# Binder substitutions at the phenylalanine strand of a Microviridae nonstructural protein

A phenylalanine in a β-strand is the most distinctive residue of this site, offering both an aromatic ring and a backbone that can hydrogen-bond. The target is a nonstructural protein from a Microviridae species, possibly only one domain of it. The binder is a 93-residue minibinder with three helices. Every structure and every outcome reported here was computed, and none was measured.

Target sequence: MVLNAYSIYDVKAANYRTPFFCSTNGMATRMFSDLAADQQSIVFKHPDDFKLYFIGTFDDYSGELDRVNVPEFLATASDFMAKA

Starting design: SKEYKNLSKKEADKIVEKARKREEDEVEEVLSVIKKQAKENPGITEESLIEAYADVLLQPFYKALGIKGNLSEDERRLLRERTIAFLRKKLAQ

Structure prediction before any mutation:
């Protein structure tokens, strides 16, 4: 099965966090939205600093990891914050 | 923080200019991706896309500079602001 690989970019640290895998962009975006709503998370505390990207694919049959040439931006964590 | 020295404005401009001298194909690919995503995802603002893809373009330069010395948060912010301005200008053409 081929999984999509995603990472959360931290603007302040200037790095990508450890990637995670989901079947679809929608599932990854929901996970990121839940993280942005978790008051214990650094993403909730600094939502303008965290951005979700699709970065490639992982085939769990072959072990093959394929990077895309240009990451696909999906959302900034602040996109999920309720308007005050 | 392990930050050493702030970049001057002139040094930051030089680094941004080196990014402009990178393979034109990489810049054009990023611009093409921004335009495509703006059309396909109207809920994502052009400004959000510009910011996101400025970070994508800058990451190789952060790695190159960071290996020899750490950039401060202010230095990274300046480079980011310059790259955002560059992309905004290119998209307006």
């Amino acid at each position: 099965m081929v999984l999509n690989a995603y990472s959360i970019y931290d603007v302040k640290a200037a790095n990508y966090r450890t990637p995670f895998f989901c079947s679809t962009n929608g599932m990854a975006t929901r996970m990121f939205s839940d993280l942005a709503a978790d008051q214990q998370s650094i993403v909730f505390k600094h939502p303008d600093d965290f951005k979700l990207y699709f970065i490639g694919t992982f085939d769990d049959y072959s072990g093959e990891l394929d990077r895309v040439n240009v990451p696909e931006f999906l959302a900034t964590a602040s996109d999920f914050m309720a308007k005050a | 923080s392990k930050e050493y020295k702030n970049l001057s404005k002139k040094e930051a401009d030089k680094i941004v200019e080196k990014a402009r001298k990178r393979e034109e194909d990489e810049v054009e690919e990023v611009l093409s991706v921004i335009k495509k995503q703006a059309k396909e995802n109207p809920g994502i603002t052009e400004e959000s896309l510009i910011e996101a893809y400025a970070d994508v373009l800058l990451q190789p330069f952060y790695k190159a500079l960071g290996i020899k010395g750490n950039l401060s948060e202010d230095e990274r912010r300046l480079l980011r602001e310059r790259t955002i301005a560059f992309l905004r200008k290119k998209l307006a053409q």

The phenylalanine is Phe73. Beside it, target loop residues Asn69, Val70 and Pro71 form a mostly nonpolar patch, while Tyr9, Val11, Lys12 and Lys51 make up a more polar, positively charged area. In the starting design, helix 1 of the binder faced Asn69 and Val70. Helix 2 ran past Phe73, Pro71, the target's own Tyr53 and Tyr9, and helix 3 lay near Lys12. This design was the first incumbent. Each mutant below is compared with the incumbent of its moment.

## 1. V30A + V33L + L49I

This mutant ranked worse than the incumbent, which was kept. In helix 1, Val30 had only grazed target Val70, and Ala30 had no steady contact. Leu33 still packed against Val70, as Val33 had. In helix 2, Ile49 touched Phe73 as lightly as Leu49 did. Elsewhere, binder Glu26 gained packing on Val70, but binder Tyr53 lost its hydrogen bond to the backbone of Pro71. That lost polar contact may have contributed, though the three substitutions cannot be separated.

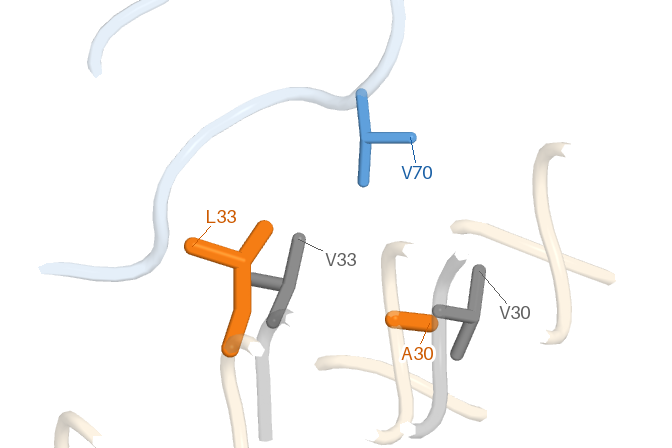
Close-up of V33L and V30A beside target Val70, with the old side chains in gray, the new ones in orange and the target residue in blue. The close-ups each come from a single predicted structure, whose polar contacts are dashed; some don't hold up in repeat predictions, and the text doesn't count them.

## 2. E26Y

The modelled interface improved with this single substitution in helix 1, and the mutant became the incumbent. Glu26 had made no steady contact. Tyr26 packed on target Asn69 and Val70, and its side chain hydrogen-bonded to the backbone of Asn69. Neighbouring Glu29 and Val30 also gained packing, on Asn69 and Val70 respectively, while Glu51 lost its salt bridge with target Lys51. A plausible reason is that tyrosine combines an aromatic surface with a polar hydroxyl, suiting a patch that is part nonpolar and part polar.

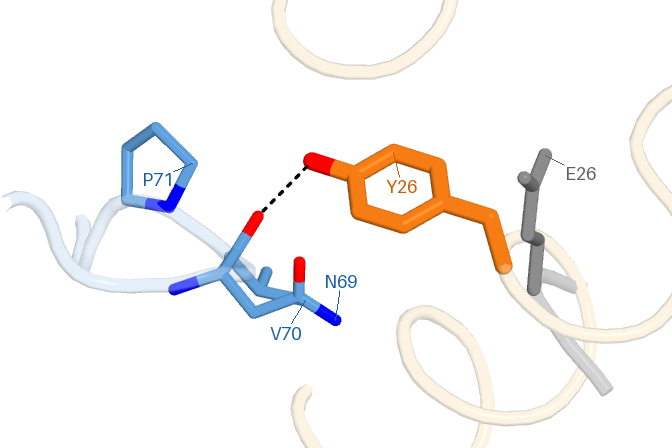
Close-up of E26Y with target residues Asn69, Val70 and Pro71.

## 3. Y53M + V56W + K68H

Predicted affinity fell sharply, and the incumbent stayed. The binder shifted on the target. In helix 2, Met53 kept packing on Val70 and gained Pro71, but lost Phe73 and the side-chain hydrogen bonds to the backbones of Pro71 and Phe73. Trp56 exchanged the target's Tyr53 for a new set of neighbours, including Tyr16, Ile55 and Arg67, and hydrogen-bonded to the backbones of Val68 and Asn69. His68, in a loop, had no steady contact, like Lys68 before it. Tyr26 and Val30 lost their packing on Val70. Tryptophan's size may have forced the shift, so its many new contacts came at the expense of old ones.

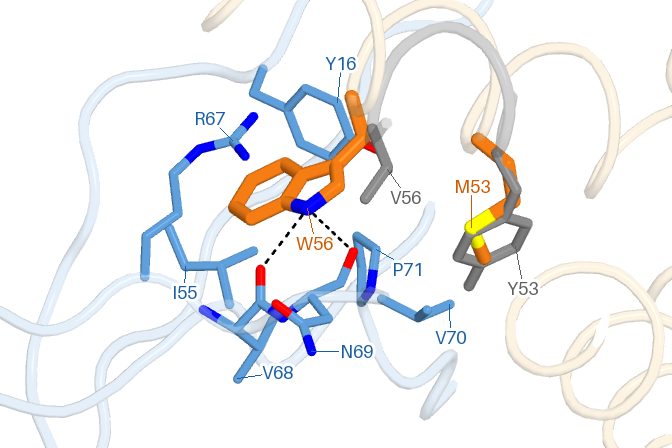
Close-up of V56W and Y53M, with the old binder laid onto the new pose, and target residues Tyr16, Ile55, Arg67, Val68, Asn69, Val70 and Pro71.

## 4. Y26K + V33A + A52G

The combination was predicted to be deleterious and was not carried forward. Lys26 kept a hydrogen bond to the backbone of Asn69 and added one to its side chain, but the packing of Tyr26 on Asn69 and Val70 was gone. Ala33, also in helix 1, no longer reached Val70. In helix 2, Gly52 retained the backbone hydrogen bond to target Tyr53 but lost Ala52's packing on Tyr53 and Phe73. The shared theme, a loss of nonpolar surface, probably mattered, although no one substitution can be blamed.

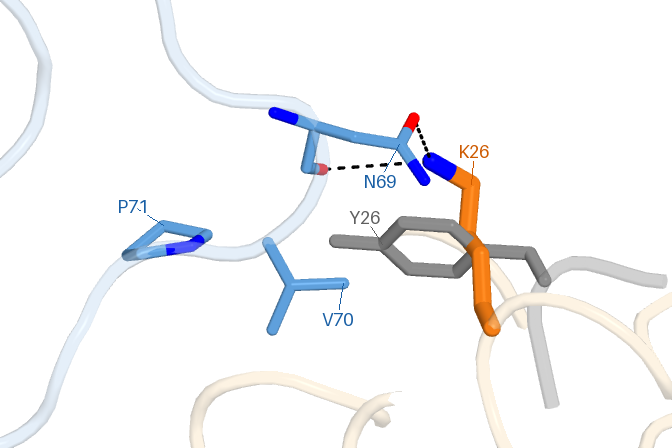
Close-up of Y26K with target residues Asn69, Val70 and Pro71.

## 5. Y26E + V30I + E51K

Predicted binding was much weaker, and the incumbent was retained. Glu26 made no steady contact, so both the packing and the hydrogen bond of Tyr26 disappeared. Ile30 merely brushed Val70, where Val30 had packed firmly. In helix 2, Lys51 stayed at the edge of contact with the target's Lys51, as Glu51 had. Replacing an opposite charge with a like one there was probably unhelpful, but its share of the loss is unknown.

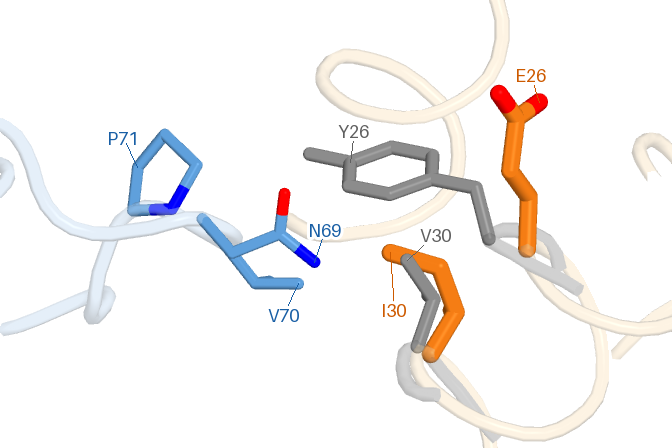
Close-up of Y26E and V30I with target residues Asn69, Val70 and Pro71.

## 6. V56P + E73A

This mutant ranked worse, leaving the incumbent in place. Pro56, in helix 2, packed on target Tyr53 and Pro71 just as Val56 had, so its own contacts do not account for the result. In helix 3, Ala73 gave up Glu73's light contact with Lys12. Binder Tyr53 also lost its hydrogen bond to the backbone of Pro71. Proline is generally unfavourable within a helix, which may have contributed.

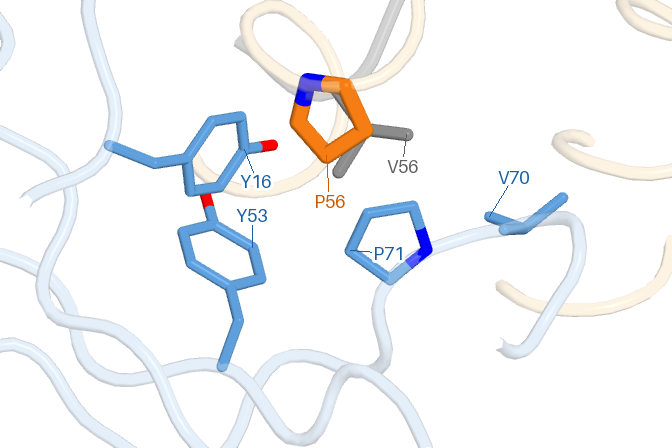
Close-up of V56P with target residues Tyr16, Tyr53, Val70 and Pro71.

## 7. E29Q + Q59V

The modelled interface improved, and both substitutions were carried forward in a new incumbent. This happened despite lost hydrogen bonds. Gln29, in helix 1, only skimmed Asn69 and Val70, whereas Glu29 had packed on both and hydrogen-bonded to Asn69. In helix 2, Val59 kept packing on Tyr9 but gave up Gln59's hydrogen bonds to Tyr9 and to the backbone of Ala14. A nonpolar side chain may simply suit the ring of Tyr9 better, but the contacts do not fully explain the gain or divide it between the two positions.

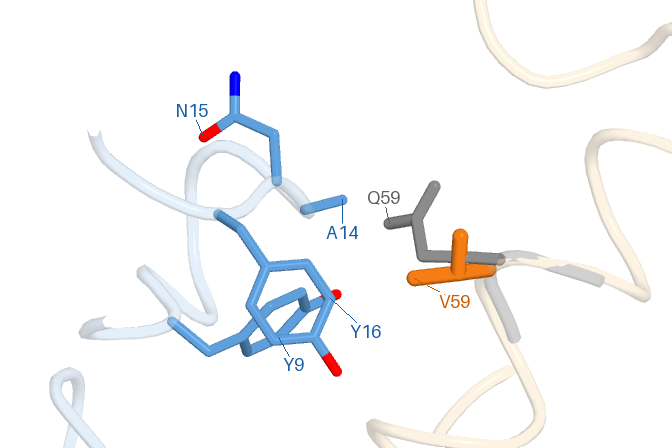
Close-up of Q59V with target residues Tyr9, Ala14, Asn15 and Tyr16.

## 8. D55W + V56I

Predicted affinity fell, and the incumbent remained. Both positions lie in helix 2. Asp55 had packed on Tyr9 and Lys51; Trp55 packed on Val11 instead. Ile56 held on to target Tyr53 and Pro71 and added Tyr9. There were further gains, such as Leu49 packing on Phe73, but Tyr26 lost its hydrogen bond to the backbone of Asn69 and Ala52 its packing on Tyr53. Removing a negative charge beside Lys51 may have been costly, though V56I changed at the same time.

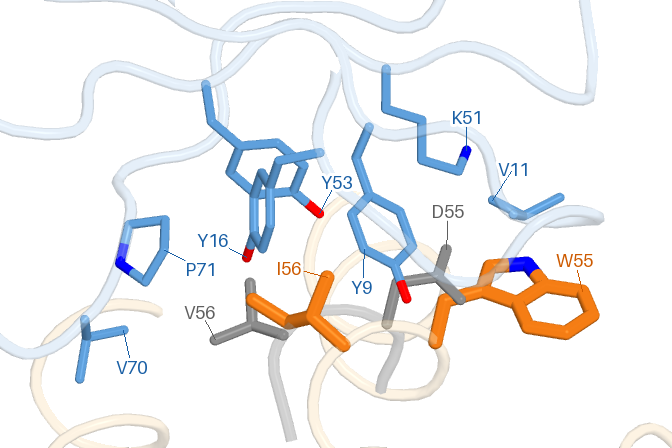
Close-up of V56I and D55W with target residues Tyr9, Val11, Tyr16, Lys51, Tyr53, Val70 and Pro71.

## 9. Y26L + Y62K + E73H

The mutant ranked worse and was set aside. Leu26 had only faint contact with Asn69 and Val70 and could not replace the hydrogen bond of Tyr26. Lys62, in helix 2, and His73, in helix 3, lost the slight contacts that Tyr62 and Glu73 had made with Ala14 and Lys12. Arg80 also stopped packing on Val11. Leucine is nonpolar but lacks tyrosine's hydroxyl, a likely part of the deficit.

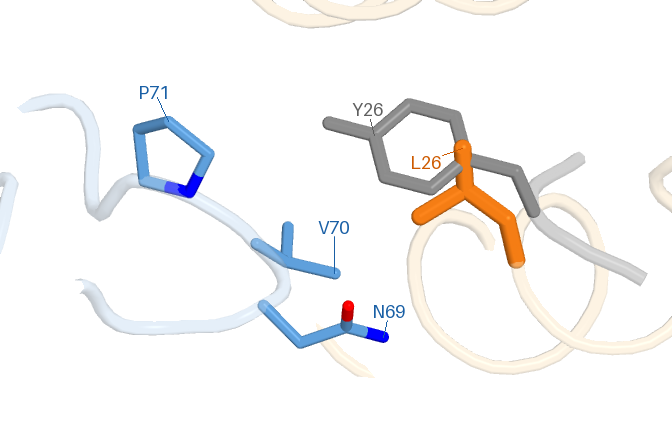
Close-up of Y26L with target residues Asn69, Val70 and Pro71.

## 10. Y62F

This lone substitution was predicted to be neutral, and the incumbent, with Tyr62, was kept. Tyr62 sits in helix 2 and had just touched Ala14; Phe62 made no steady contact. With so little at stake on either side, the hydroxyl appears to be dispensable here.

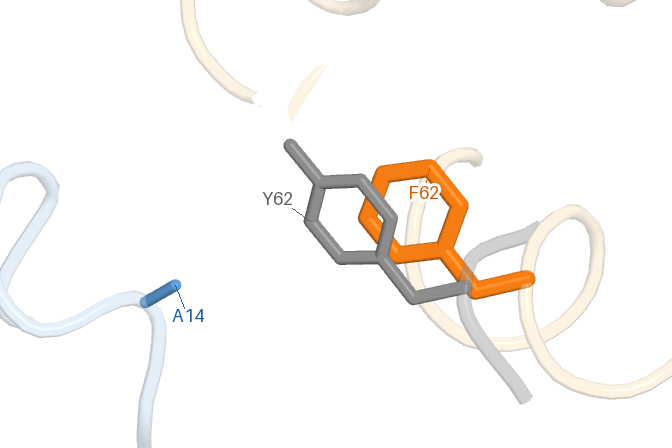
Close-up of Y62F with target residue Ala14.

## 11. V30G + A52R + V56P

The modelled interface deteriorated severely, and none of these changes was kept. The binder moved on the target. Gly30 scarcely met Val70, and Val33 left Val70 for Glu72. Arg52 kept the backbone hydrogen bond to target Tyr53 and the packing on Phe73, but not the packing on Tyr53. Pro56 again matched the contacts of Val56. Binder Tyr53 lost its hydrogen bond to the backbone of Pro71. Arginine is far larger than alanine and may have helped displace the helix, but the effects are not separable.

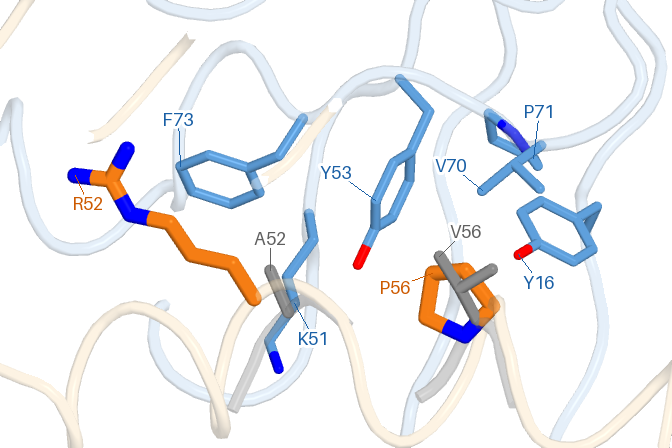
Close-up of V56P and A52R with target residues Tyr16, Lys51, Tyr53, Val70, Pro71 and Phe73.

## 12. V56W + V59S

Predicted binding was far weaker, so the incumbent stood. Val56 had packed on target Tyr53 and Pro71, and Val59 on Tyr9, all from helix 2. For the mutant, the prediction gave no dependable placement, so its contacts cannot be read. Tryptophan's bulk and serine's polarity are both reasonable suspects in places that had held a compact nonpolar valine.

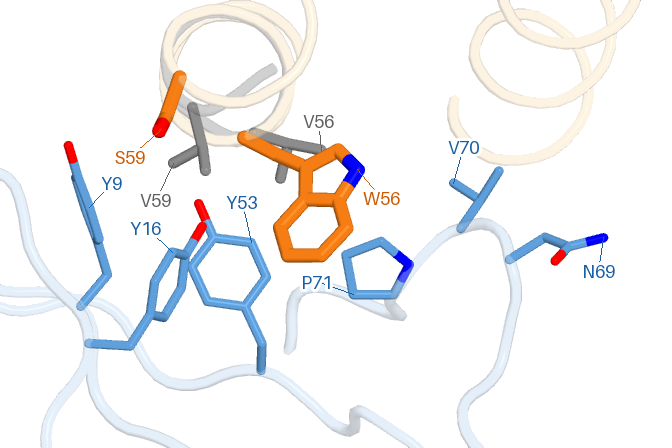
Close-up of V56W and V59S with target residues Tyr9, Tyr16, Tyr53, Asn69, Val70 and Pro71.

## 13. V30I + P42G + R80K

The trio ranked worse than the incumbent and was dropped. Ile30 packed on Val70 as Val30 had, and loop position 42 lacked steady contact before and after. In helix 3, Lys80 lost Arg80's packing on Val11 while remaining close to the like-charged Lys51. Glu51 and Asp55 gained salt bridges with Lys51, yet the ranking still fell. The contacts offer no clear explanation.

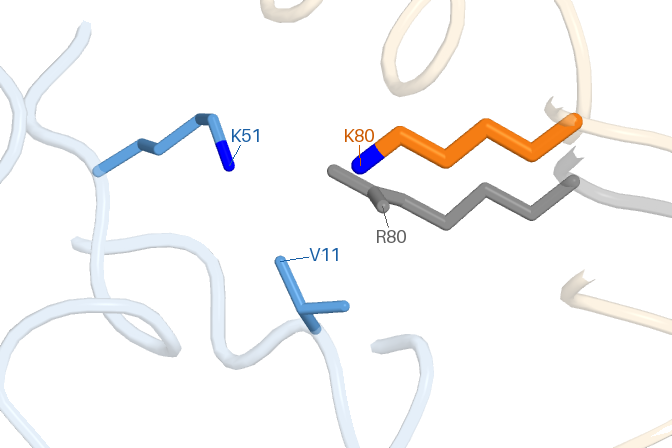
Close-up of R80K with target residues Val11 and Lys51.

## 14. A52Y + Y53L

This pair was predicted to be strongly deleterious, and the incumbent was unchanged. Ala52 had packed on target Tyr53 and Phe73, while binder Tyr53 had packed on Val70 and Phe73 and hydrogen-bonded to the backbones of Pro71 and Phe73. The mutant's position on the target was too uncertain to interpret. Leu53 cannot form those side-chain hydrogen bonds, which may be part of the reason, as may the added bulk of Tyr52.

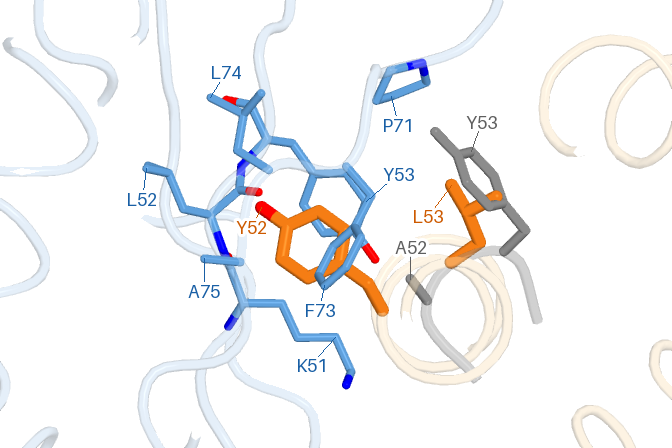
Close-up of A52Y and Y53L, with the mutant laid onto the earlier design's pose, and target residues Lys51, Leu52, Tyr53, Pro71, Phe73, Leu74 and Ala75.

## 15. Q29E + V30L + Y53F

Predicted affinity dropped by a large margin, and the incumbent survived. Glu29 regained a hydrogen bond to Asn69 and firm packing there, and Leu30 still packed on Val70. Phe53 packed on Val70, Pro71, Glu72 and Phe73, more broadly than Tyr53, but without a hydroxyl it lost the hydrogen bonds to the backbones of Pro71 and Phe73. That loss is a likely contributor. Tyr26 also lost its hydrogen bond to the backbone of Asn69.

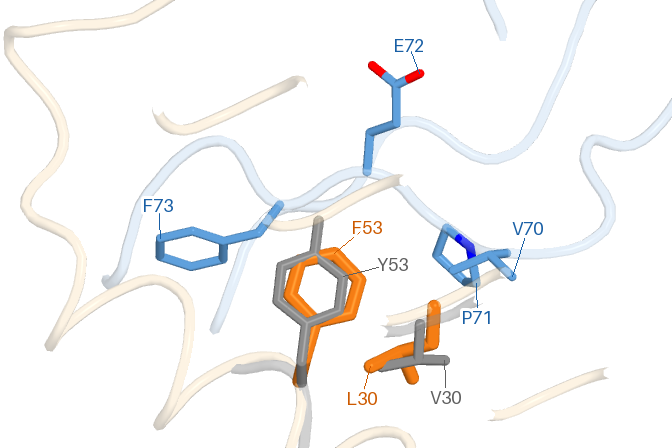
Close-up of Y53F and V30L with target residues Val70, Pro71, Glu72 and Phe73.

## 16. Y26V + V30Q + Y53F

Here too the mutant ranked far worse, and the incumbent was kept. The substitutions replaced two tyrosines that combined packing with hydrogen bonds to the target's backbone, along with a valine that packed on Val70. No reliable arrangement emerged, so new contacts cannot be described. Neither Val26 nor Phe53 has a side chain able to hydrogen-bond, which plausibly weakened the predicted complex.

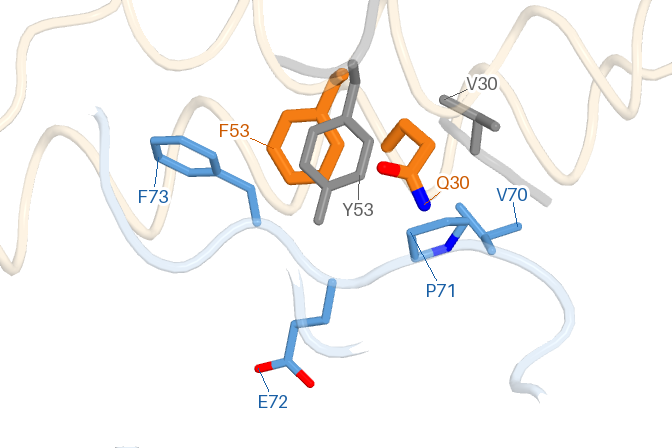
Close-up of Y53F and V30Q with target residues Val70, Pro71, Glu72 and Phe73.

## 17. A52G + F86L

The modelled interface deteriorated greatly, and neither change was adopted. Ala52 had packed on target Tyr53 and Phe73 and hydrogen-bonded to Tyr53 through its backbone. Phe86, in helix 3, had no steady contact with the target. The mutant could not be placed with any assurance. Glycine removes the small nonpolar side chain at position 52, but the size of the fall remains unexplained, and F86L may have acted within the binder itself.

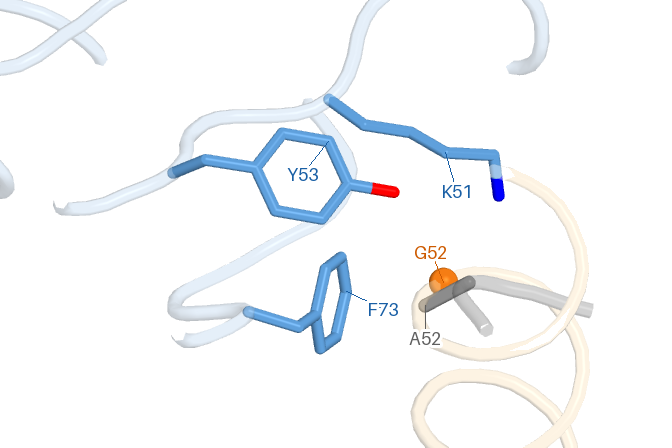
Close-up of A52G with target residues Lys51, Tyr53 and Phe73.

## 18. E40D + D55E + P60A

This mutant ranked better, and all three substitutions passed into the new incumbent. In helix 2, Glu55 kept Asp55's packing on Tyr9 and Lys51, added Val11, and hydrogen-bonded to Tyr9. Positions 40 and 60, in helices 1 and 2, had no steady contact before or after. Arg80 no longer packed on Val11 or sat near Lys51. Glutamate carries the same charge as aspartate on a longer side chain, which may explain its wider reach, although the other two changes could also have contributed.

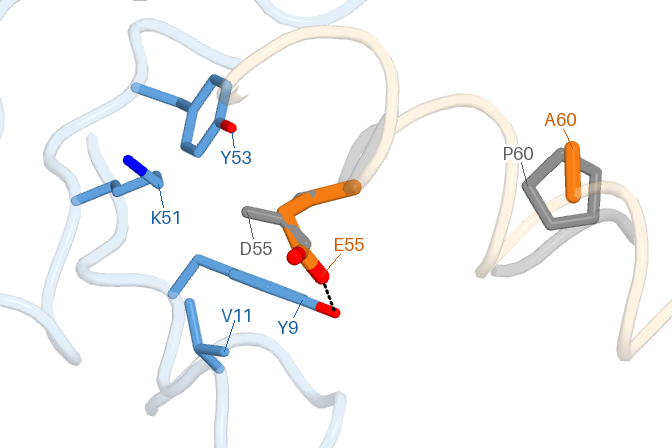
Close-up of D55E and P60A with target residues Tyr9, Val11, Lys51 and Tyr53.

## 19. Q29N + V56T + Y62F

Predicted binding was weaker, and the incumbent was retained. Asn29 formed a hydrogen bond to Asn69 that Gln29 lacked. Thr56 packed on Pro71 but lost target Tyr53, and Phe62 touched Ala14 as lightly as Tyr62. Threonine is more polar than valine, a possible disadvantage against this nonpolar surface, though Q29N was changed alongside it.

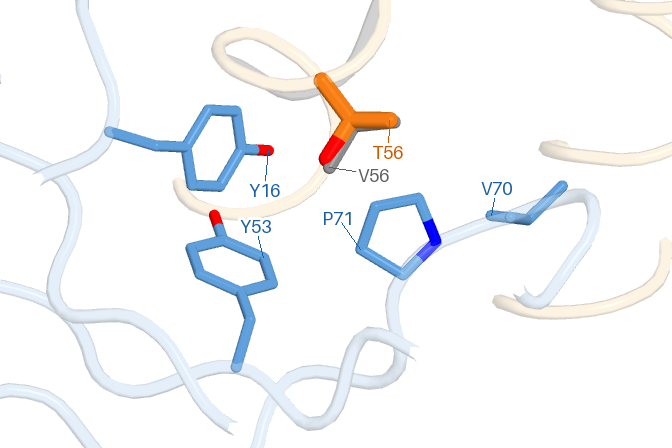
Close-up of V56T with target residues Tyr16, Tyr53, Val70 and Pro71.

## Final design

The best design overall was the incumbent from mutant 18. It carries E26Y, E29Q, E40D, D55E, Q59V and P60A, and ranks far better than the starting design.

Final design: SKEYKNLSKKEADKIVEKARKREEDYVEQVLSVIKKQAKDNPGITEESLIEAYAEVLLVAFYKALGIKGNLSEDERRLLRERTIAFLRKKLAQ

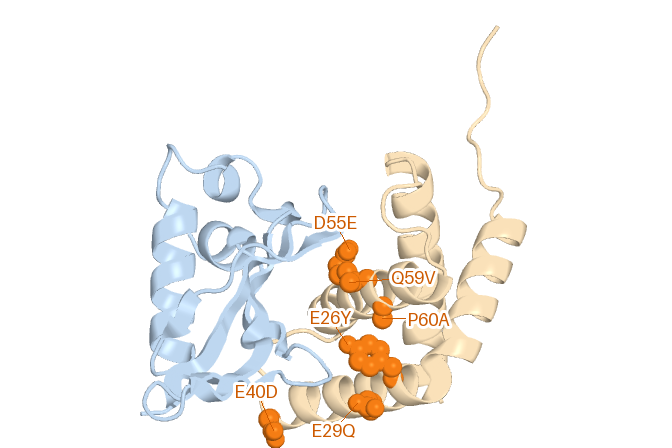
The whole final complex, with the target in pale blue, the binder in pale orange and the side chains that differ from the start as orange spheres.

## What this target wants from a binder

The predictions favor a nonpolar helical face with a few well-placed polar groups. Against Asn69 and Val70, position 26 favors tyrosine, the one gain here isolated by a single substitution. Lysine, glutamate, leucine and valine all appeared there in inferior combinations. Valines at 30 and 33 supply packing on Val70. Alternatives never accompanied a gain, even when they kept that contact.

Around Phe73, position 53 favors tyrosine, which packs and also hydrogen-bonds to the target's backbone. Methionine, leucine and phenylalanine all came with large predicted losses, always alongside other changes. Position 52 favors small alanine over glycine, arginine or tyrosine. Position 56 favors valine against target Tyr53 and Pro71; tryptophan accompanied the heaviest losses, and proline, isoleucine and threonine brought no gain.

Near Tyr9, valine at 59 and glutamate at 55 are favored, the latter also meeting Lys51, but both arrived with other substitutions. Glu73 forms a salt bridge with Lys12 in the final model, and Arg76 hydrogen-bonds to that residue's backbone, though position 76 was never varied. Position 62 tolerates tyrosine or phenylalanine.

The predictions advise against oversized side chains at 52 and 56, and against giving up the tyrosines at 26 and 53. They also caution against chasing every hydrogen bond: position 29 lost one to Asn69 in a mutant that improved, and regained it in mutants that did not.